Scientist: The target is an oxidized purine nucleoside triphosphate hydrolase from Actinomycetes, or possibly one domain of it: MTFTPVSLCLLTRTAADGRREVLLGRKKRGFGVGKVVGPGGHVESGESAAEAAARETTEETGLAVAVGDLRAAANVTFRFPAKPAWDMRVAVFTGERFAGEARETEELAPRWYPVDALPIDEMWSDNRLWLPQVLEGRRLDAAFVFAEDGETVAESHVAIVAEDWAE

The starting binder is a nanobody, numbered sequentially along its chain: EVQLVESGGGLVQPGGSLRLSCAASGRGFSKAFIGWFRQAPGQEREFVALISPDGSETDYSDSAKGRFTISRDNAKNTVYLQMNSLKPEDTGVYFCAAILNIRYPGDYWGQGTQVTVSS

Colleague: Every structure and binding outcome here is a computed prediction, not a measurement.

Scientist: Take L50→W + Y104→T. In the binder's CDR2, L50 touches target F31. In CDR3, Y104 lies against target V6, L8, V37 and M88. Is this variant's predicted binding stronger or weaker?

Colleague: Much weaker, so the starting sequence remains the working design. W50 meets target K83 instead of F31. T104 hydrogen-bonds to the backbone of target G40 and G41 but loses all four hydrophobic partners. Leaving that patch uncovered is probably costly, though either mutation could be responsible.

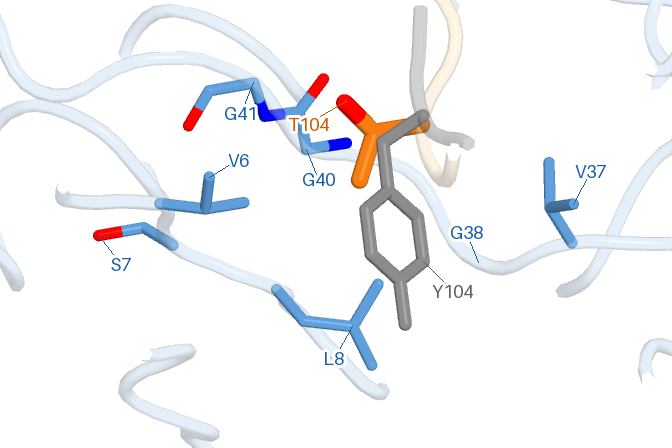
Y104→T near target V6, L8, V37 and G40, with the old side chain gray, the new one orange and target residues blue. Here and below, any dashes link polar atoms that lie close in one sampled model; the text counts only contacts that most of the models share.

Scientist: Binder R27, in CDR1, has no lasting contact. R103, in CDR3, rests against target F78, M88 and W124 and forms a salt bridge with D126. Does R27→Y + R103→F do anything to predicted binding?

Colleague: Yes, it weakens it greatly, and the variant cannot be placed reliably. I suspect position 103, since phenylalanine offers a hydrophobic surface but no charge to pair with D126.

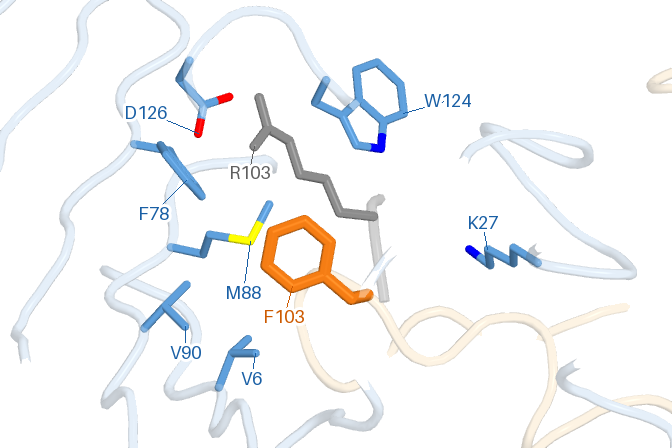
R103→F near target F78, W124 and D126, with the variant laid onto the earlier design's pose.

Scientist: Binder I99, in CDR3, touches target F31, and Y104 covers that hydrophobic patch. How does I99→L + Y104→H alter the modelled recognition of the target?

Colleague: Recognition worsens sharply, again with no dependable binding mode. The smaller, more polar histidine may fit the patch poorly, but leucine's different branching could also matter.

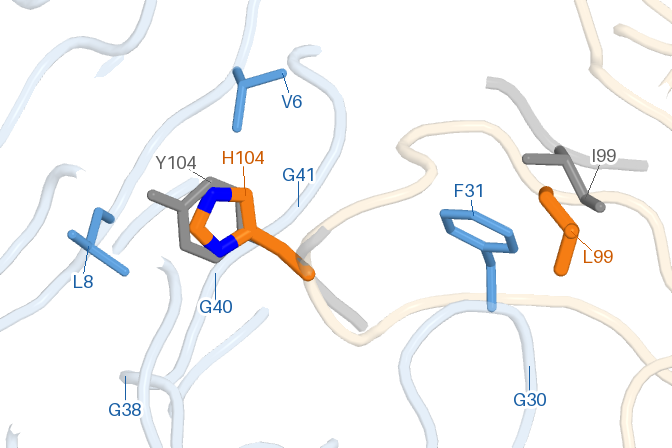
I99→L + Y104→H near target V6, L8 and F31.

Scientist: Binder G106, in CDR3, only grazes target E56, E60 and E107. After G106→Y, is binding expected to go down?

Colleague: Yes, it goes down. The tyrosine merely brushes target E56, E59 and E60, while binder Y104 gains target G40. Perhaps the loop accommodates a bulky ring for little return, but the contacts don't settle it.

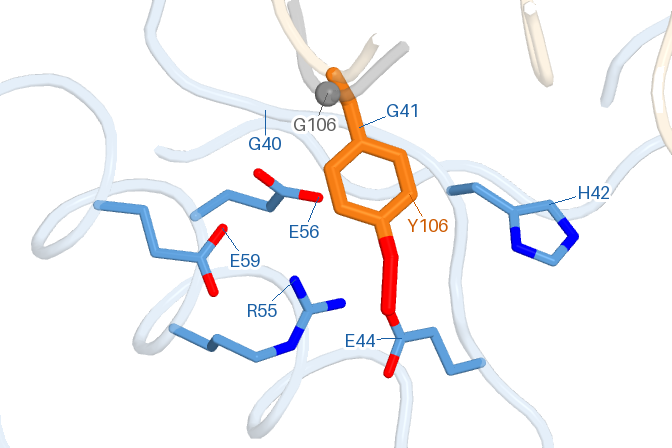
G106→Y near target E56 and E59.

Scientist: Binder E57, in CDR2, holds nothing consistently. L100, in CDR3, touches target H42 and makes a backbone hydrogen bond to T4. Which word fits predicted binding with E57→Q + L100→R, stronger or weaker?

Colleague: Stronger, and this becomes the working design. Q57 settles against target K83 and A85, hydrogen-bonding to the A85 backbone. R100 gives up the T4 bond but hydrogen-bonds to H42 and forms a salt bridge with target E44. Both add plausible polar partnerships, so neither gets sole credit.

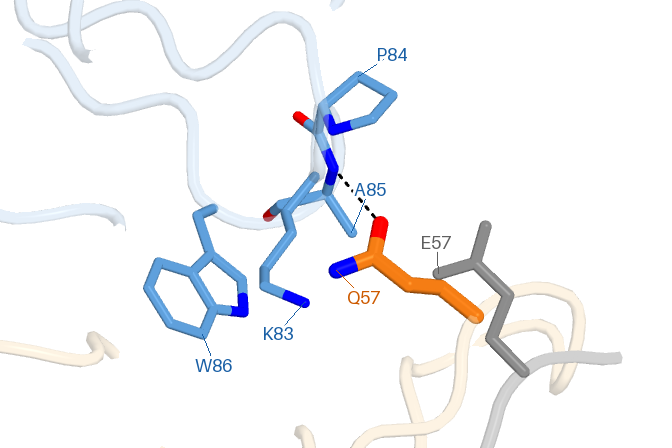
E57→Q near target K83, P84, A85 and W86.

Scientist: Binder F33, in CDR1, leans on target A85 and W86, while D59, in CDR2, forms a salt bridge with target K83. Does F33→L + D59→K affect predicted binding at all?

Colleague: Not really, it's about neutral, and we keep the working design. L33 retains both partners. K59 loses the salt bridge but lies against target F31, K83 and W86, so its hydrocarbon stem may compensate.

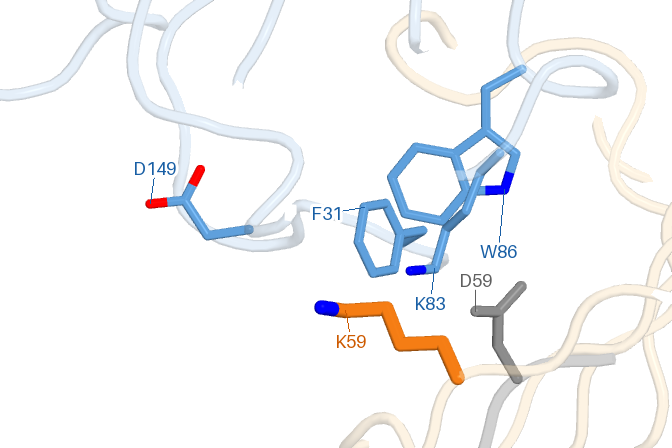
D59→K near target F31, K83 and W86.

Scientist: Binder Q57 has that hold on target K83 and A85, and P105, in CDR3, sits against target E60 and E107. What does Q57→M + P105→H do to predicted recognition?

Colleague: It worsens considerably. M57 keeps only K83, having no amide to bond with A85. H105 gains hydrogen bonds to target G40, H42, E60 and E107, yet the pair still loses. The lost A85 bond or the cost of burying histidine might explain it.

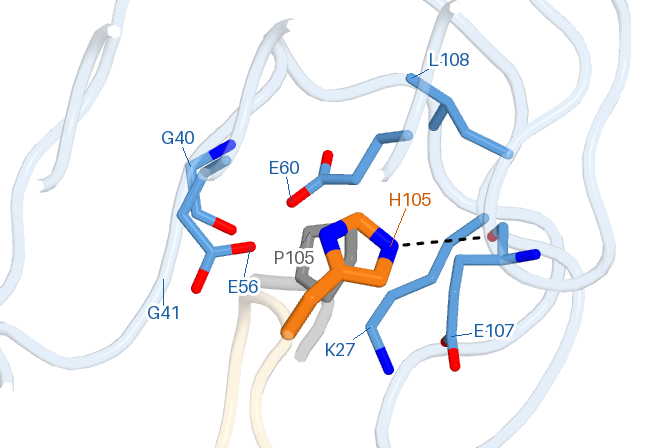
P105→H near target G40, E60 and E107.

Scientist: With P105→G alone, removing the ring that touches target E60 and E107, does predicted binding drop?

Colleague: No, it rises instead, and G105 joins the working design. Its backbone hydrogen-bonds to target E60 and to the backbone of G40. Binder N101 gains target M88, and Y104 gains G40. Glycine has the backbone NH that proline lacks and takes little room, which probably lets the loop settle closer.

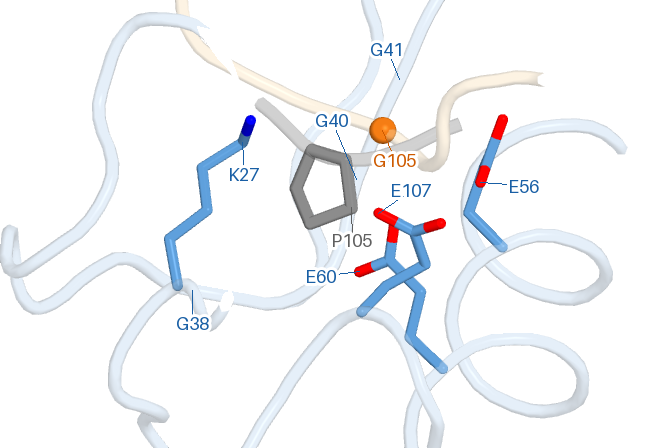
P105→G near target G40, E60 and E107.

Scientist: Binder L50 now touches target F31 and W86, and I102, in CDR3, touches both plus M88. Is L50→M + I102→A predicted to bind more strongly or more weakly?

Colleague: Far more weakly. M50 keeps its partners, but A102 reaches only W86, and several contacts elsewhere disappear. Alanine probably leaves a hydrophobic gap, though methionine may contribute to the loss.

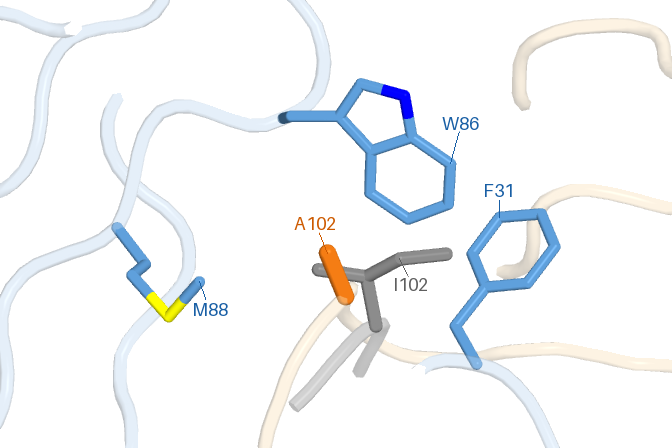
I102→A near target F31, W86 and M88.

Scientist: Binder D107, in CDR3, forms a salt bridge with target K27 but also sits near the like charge of target E107. Does D107→T make any difference to predicted binding?

Colleague: Hardly any, so the working design keeps D107. T107 makes a backbone hydrogen bond to target E107. Removing the charge ends both an attraction and a repulsion, which may roughly cancel.

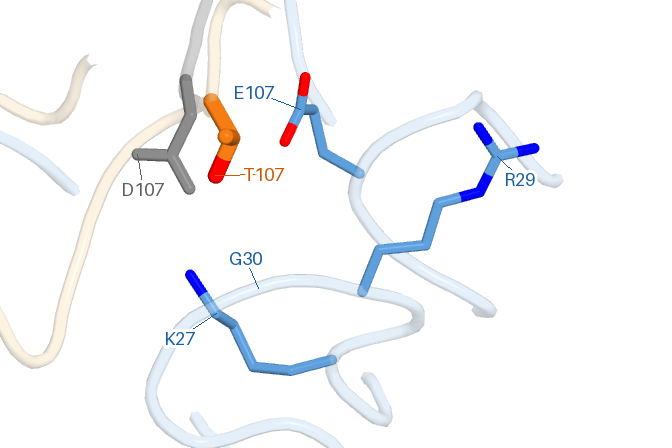
D107→T near target K27 and E107.

Scientist: Binder Y104 covers target V6, L8, V37, G40 and M88, and G105 bonds to G40 and E60. How does Y104→K + G105→T change modelled recognition?

Colleague: It deteriorates badly, and no trustworthy complex emerges. Lysine would bring a charge into a hydrophobic site, and threonine could crowd the close backbone approach. Either might be enough.

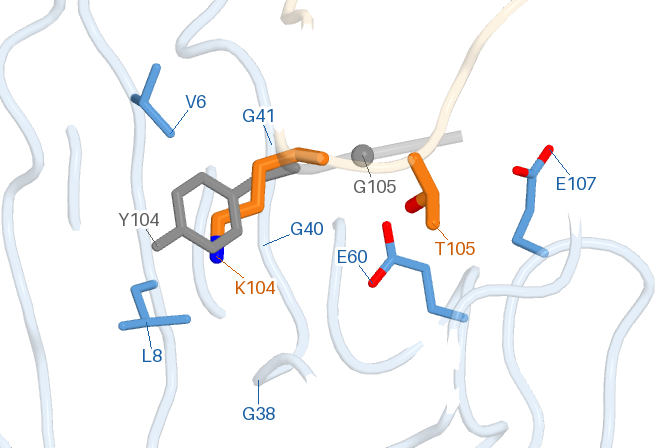
Y104→K + G105→T near target V6, L8, G40 and E60.

Scientist: Consider L50→M + Y104→F, with L50 against target F31 and W86 and Y104 in that same site. Is binding expected to fall?

Colleague: Yes, a long way. M50 keeps both partners and F104 loses only V37, while binder G105 loses its bond to target E60. Those small changes don't fully explain the drop. Tyrosine's hydroxyl may matter, but both variants containing M50 fare badly, so I can't separate the two.

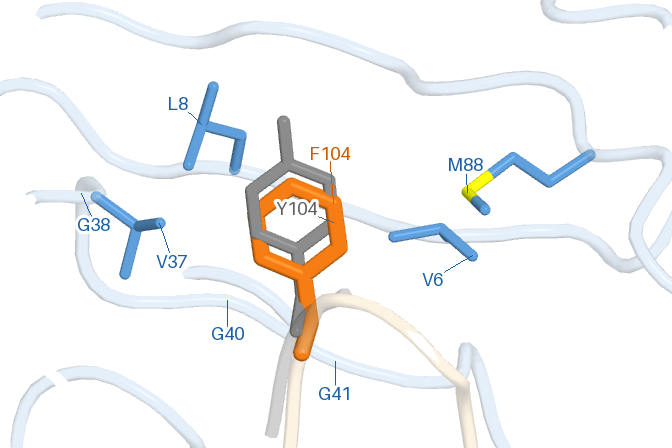
Y104→F near target V6, L8, V37 and M88.

Scientist: Binder N101, in CDR3, touches just target M88. For N101→F, is the prediction stronger or weaker binding?

Colleague: Much weaker, with no convincing placement on the target. This mutation stands alone, so position 101 is responsible. The ring may be too large, or asparagine may help shape the loop.

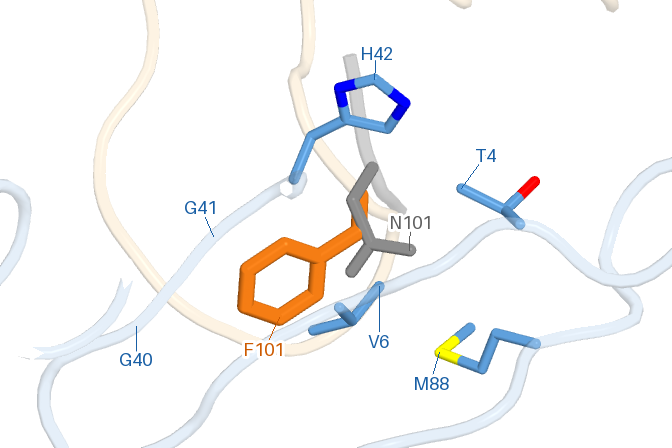
N101→F near target V6, H42 and M88.

Scientist: Binder G106 now makes a backbone hydrogen bond to target E60, and D107 still lies between target K27 and E107. Does G106→L + D107→T do anything to predicted binding?

Colleague: Yes, it strengthens it, and both enter the working design. L106 nestles against target E59, E60 and E107, while T107 makes only glancing contact and G105 loses its E60 bond. Since D107→T alone is neutral, leucine probably drives the gain, perhaps with threonine's help. It seems to fit the glutamates' hydrocarbon stems better than tyrosine does, although that variant has different neighbors.

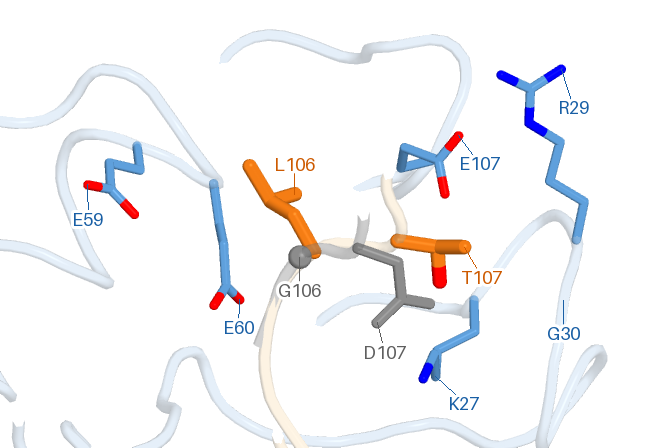
G106→L + D107→T near target K27, E59, E60 and E107.

Scientist: Binder Y104 still rests on target V6, L8, V37, G40 and M88. How does Y104→R alone alter predicted recognition?

Colleague: Recognition becomes far worse. The binder shifts position, and R104 finds no consistent partner. A charged group seems unable to replace tyrosine's fit in this hydrophobic site.

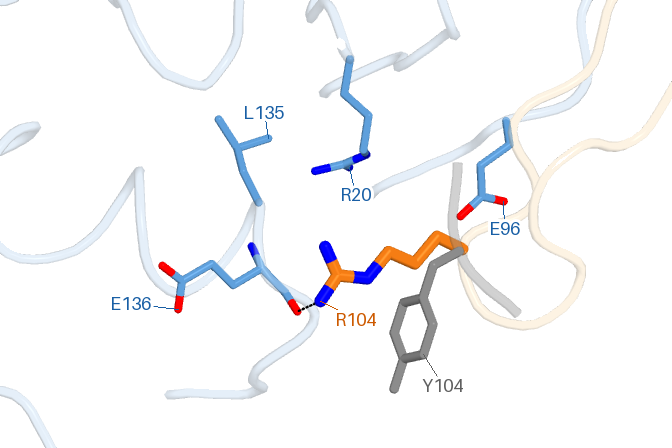
Y104→R, with the old binder laid onto the new pose and target R20, E96, L135 and E136 drawn.

Scientist: Binder D59 pairs with target K83, and I102 sits among target F31, W86 and M88. After D59→A + I102→Q, does predicted binding go down?

Colleague: Yes, steeply. A59 loses the salt bridge and gains nothing. Q102 keeps F31 and W86 and bonds to the W86 backbone, but both it and binder N101 lose target M88. Since an earlier variant tolerates losing that salt bridge, I lean toward the polar residue at 102 as the cause, without proof.

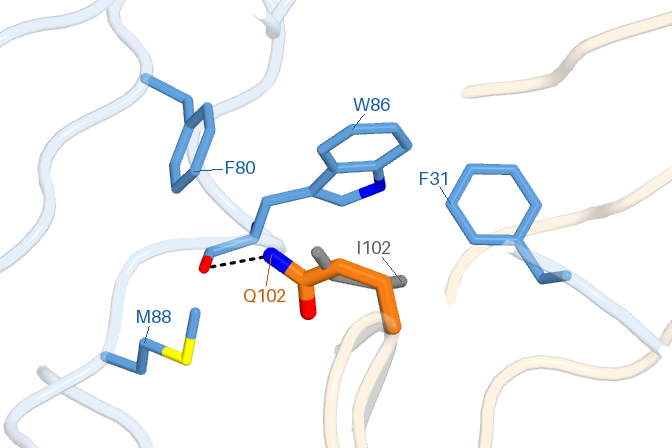
I102→Q near target F31, W86 and M88.

Scientist: Which design comes out best overall?

Colleague: The one carrying E57→Q + L100→R + P105→G + G106→L + D107→T. It is predicted to bind far better than the start, with a confidently modelled interface: EVQLVESGGGLVQPGGSLRLSCAASGRGFSKAFIGWFRQAPGQEREFVALISPDGSQTDYSDSAKGRFTISRDNAKNTVYLQMNSLKPEDTGVYFCAAIRNIRYGLTYWGQGTQVTVSS

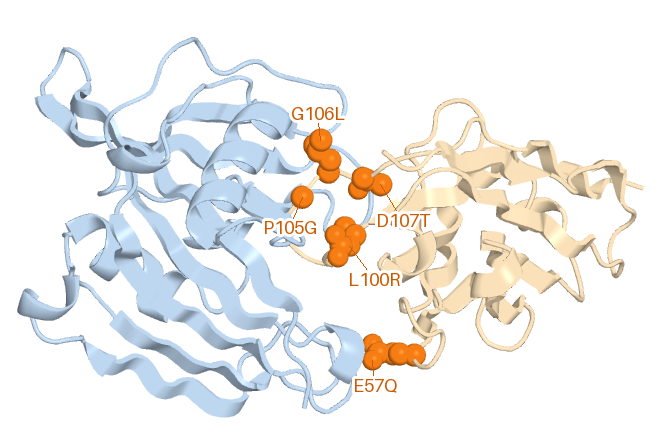
The whole final complex, with the target pale blue, the binder pale orange and the side chains that differ from the start as orange spheres.

Scientist: So what does this target want from a binder?

Colleague: The predictions favor a closely fitted CDR3. Binder Y104 covers target V6, L8, V37 and M88, and every variant replacing it fares far worse, though only arginine is tried alone. Hydrophobic I102 fits among target F31, W86 and M88. R103 lies along target F78 and W124 while pairing with D126, and R100 supplies a positive charge for target E44. Position 101 suits compact asparagine, 105 suits glycine against the target's G40 backbone, and 106 suits leucine against its glutamates. Position 107 can do without a charge.

Outside CDR3, they favor glutamine at binder 57 to bond with target A85, and retaining the hydrophobic contacts of F33, F47 and L50 around target F31 and W86. They argue against charge at 104, aromatic bulk at 101 or 106 and, less certainly, small or polar residues at 102 or losing the arginine at 103. Extra hydrogen bonds alone do not ensure better predicted binding, especially when hydrophobic contacts are lost.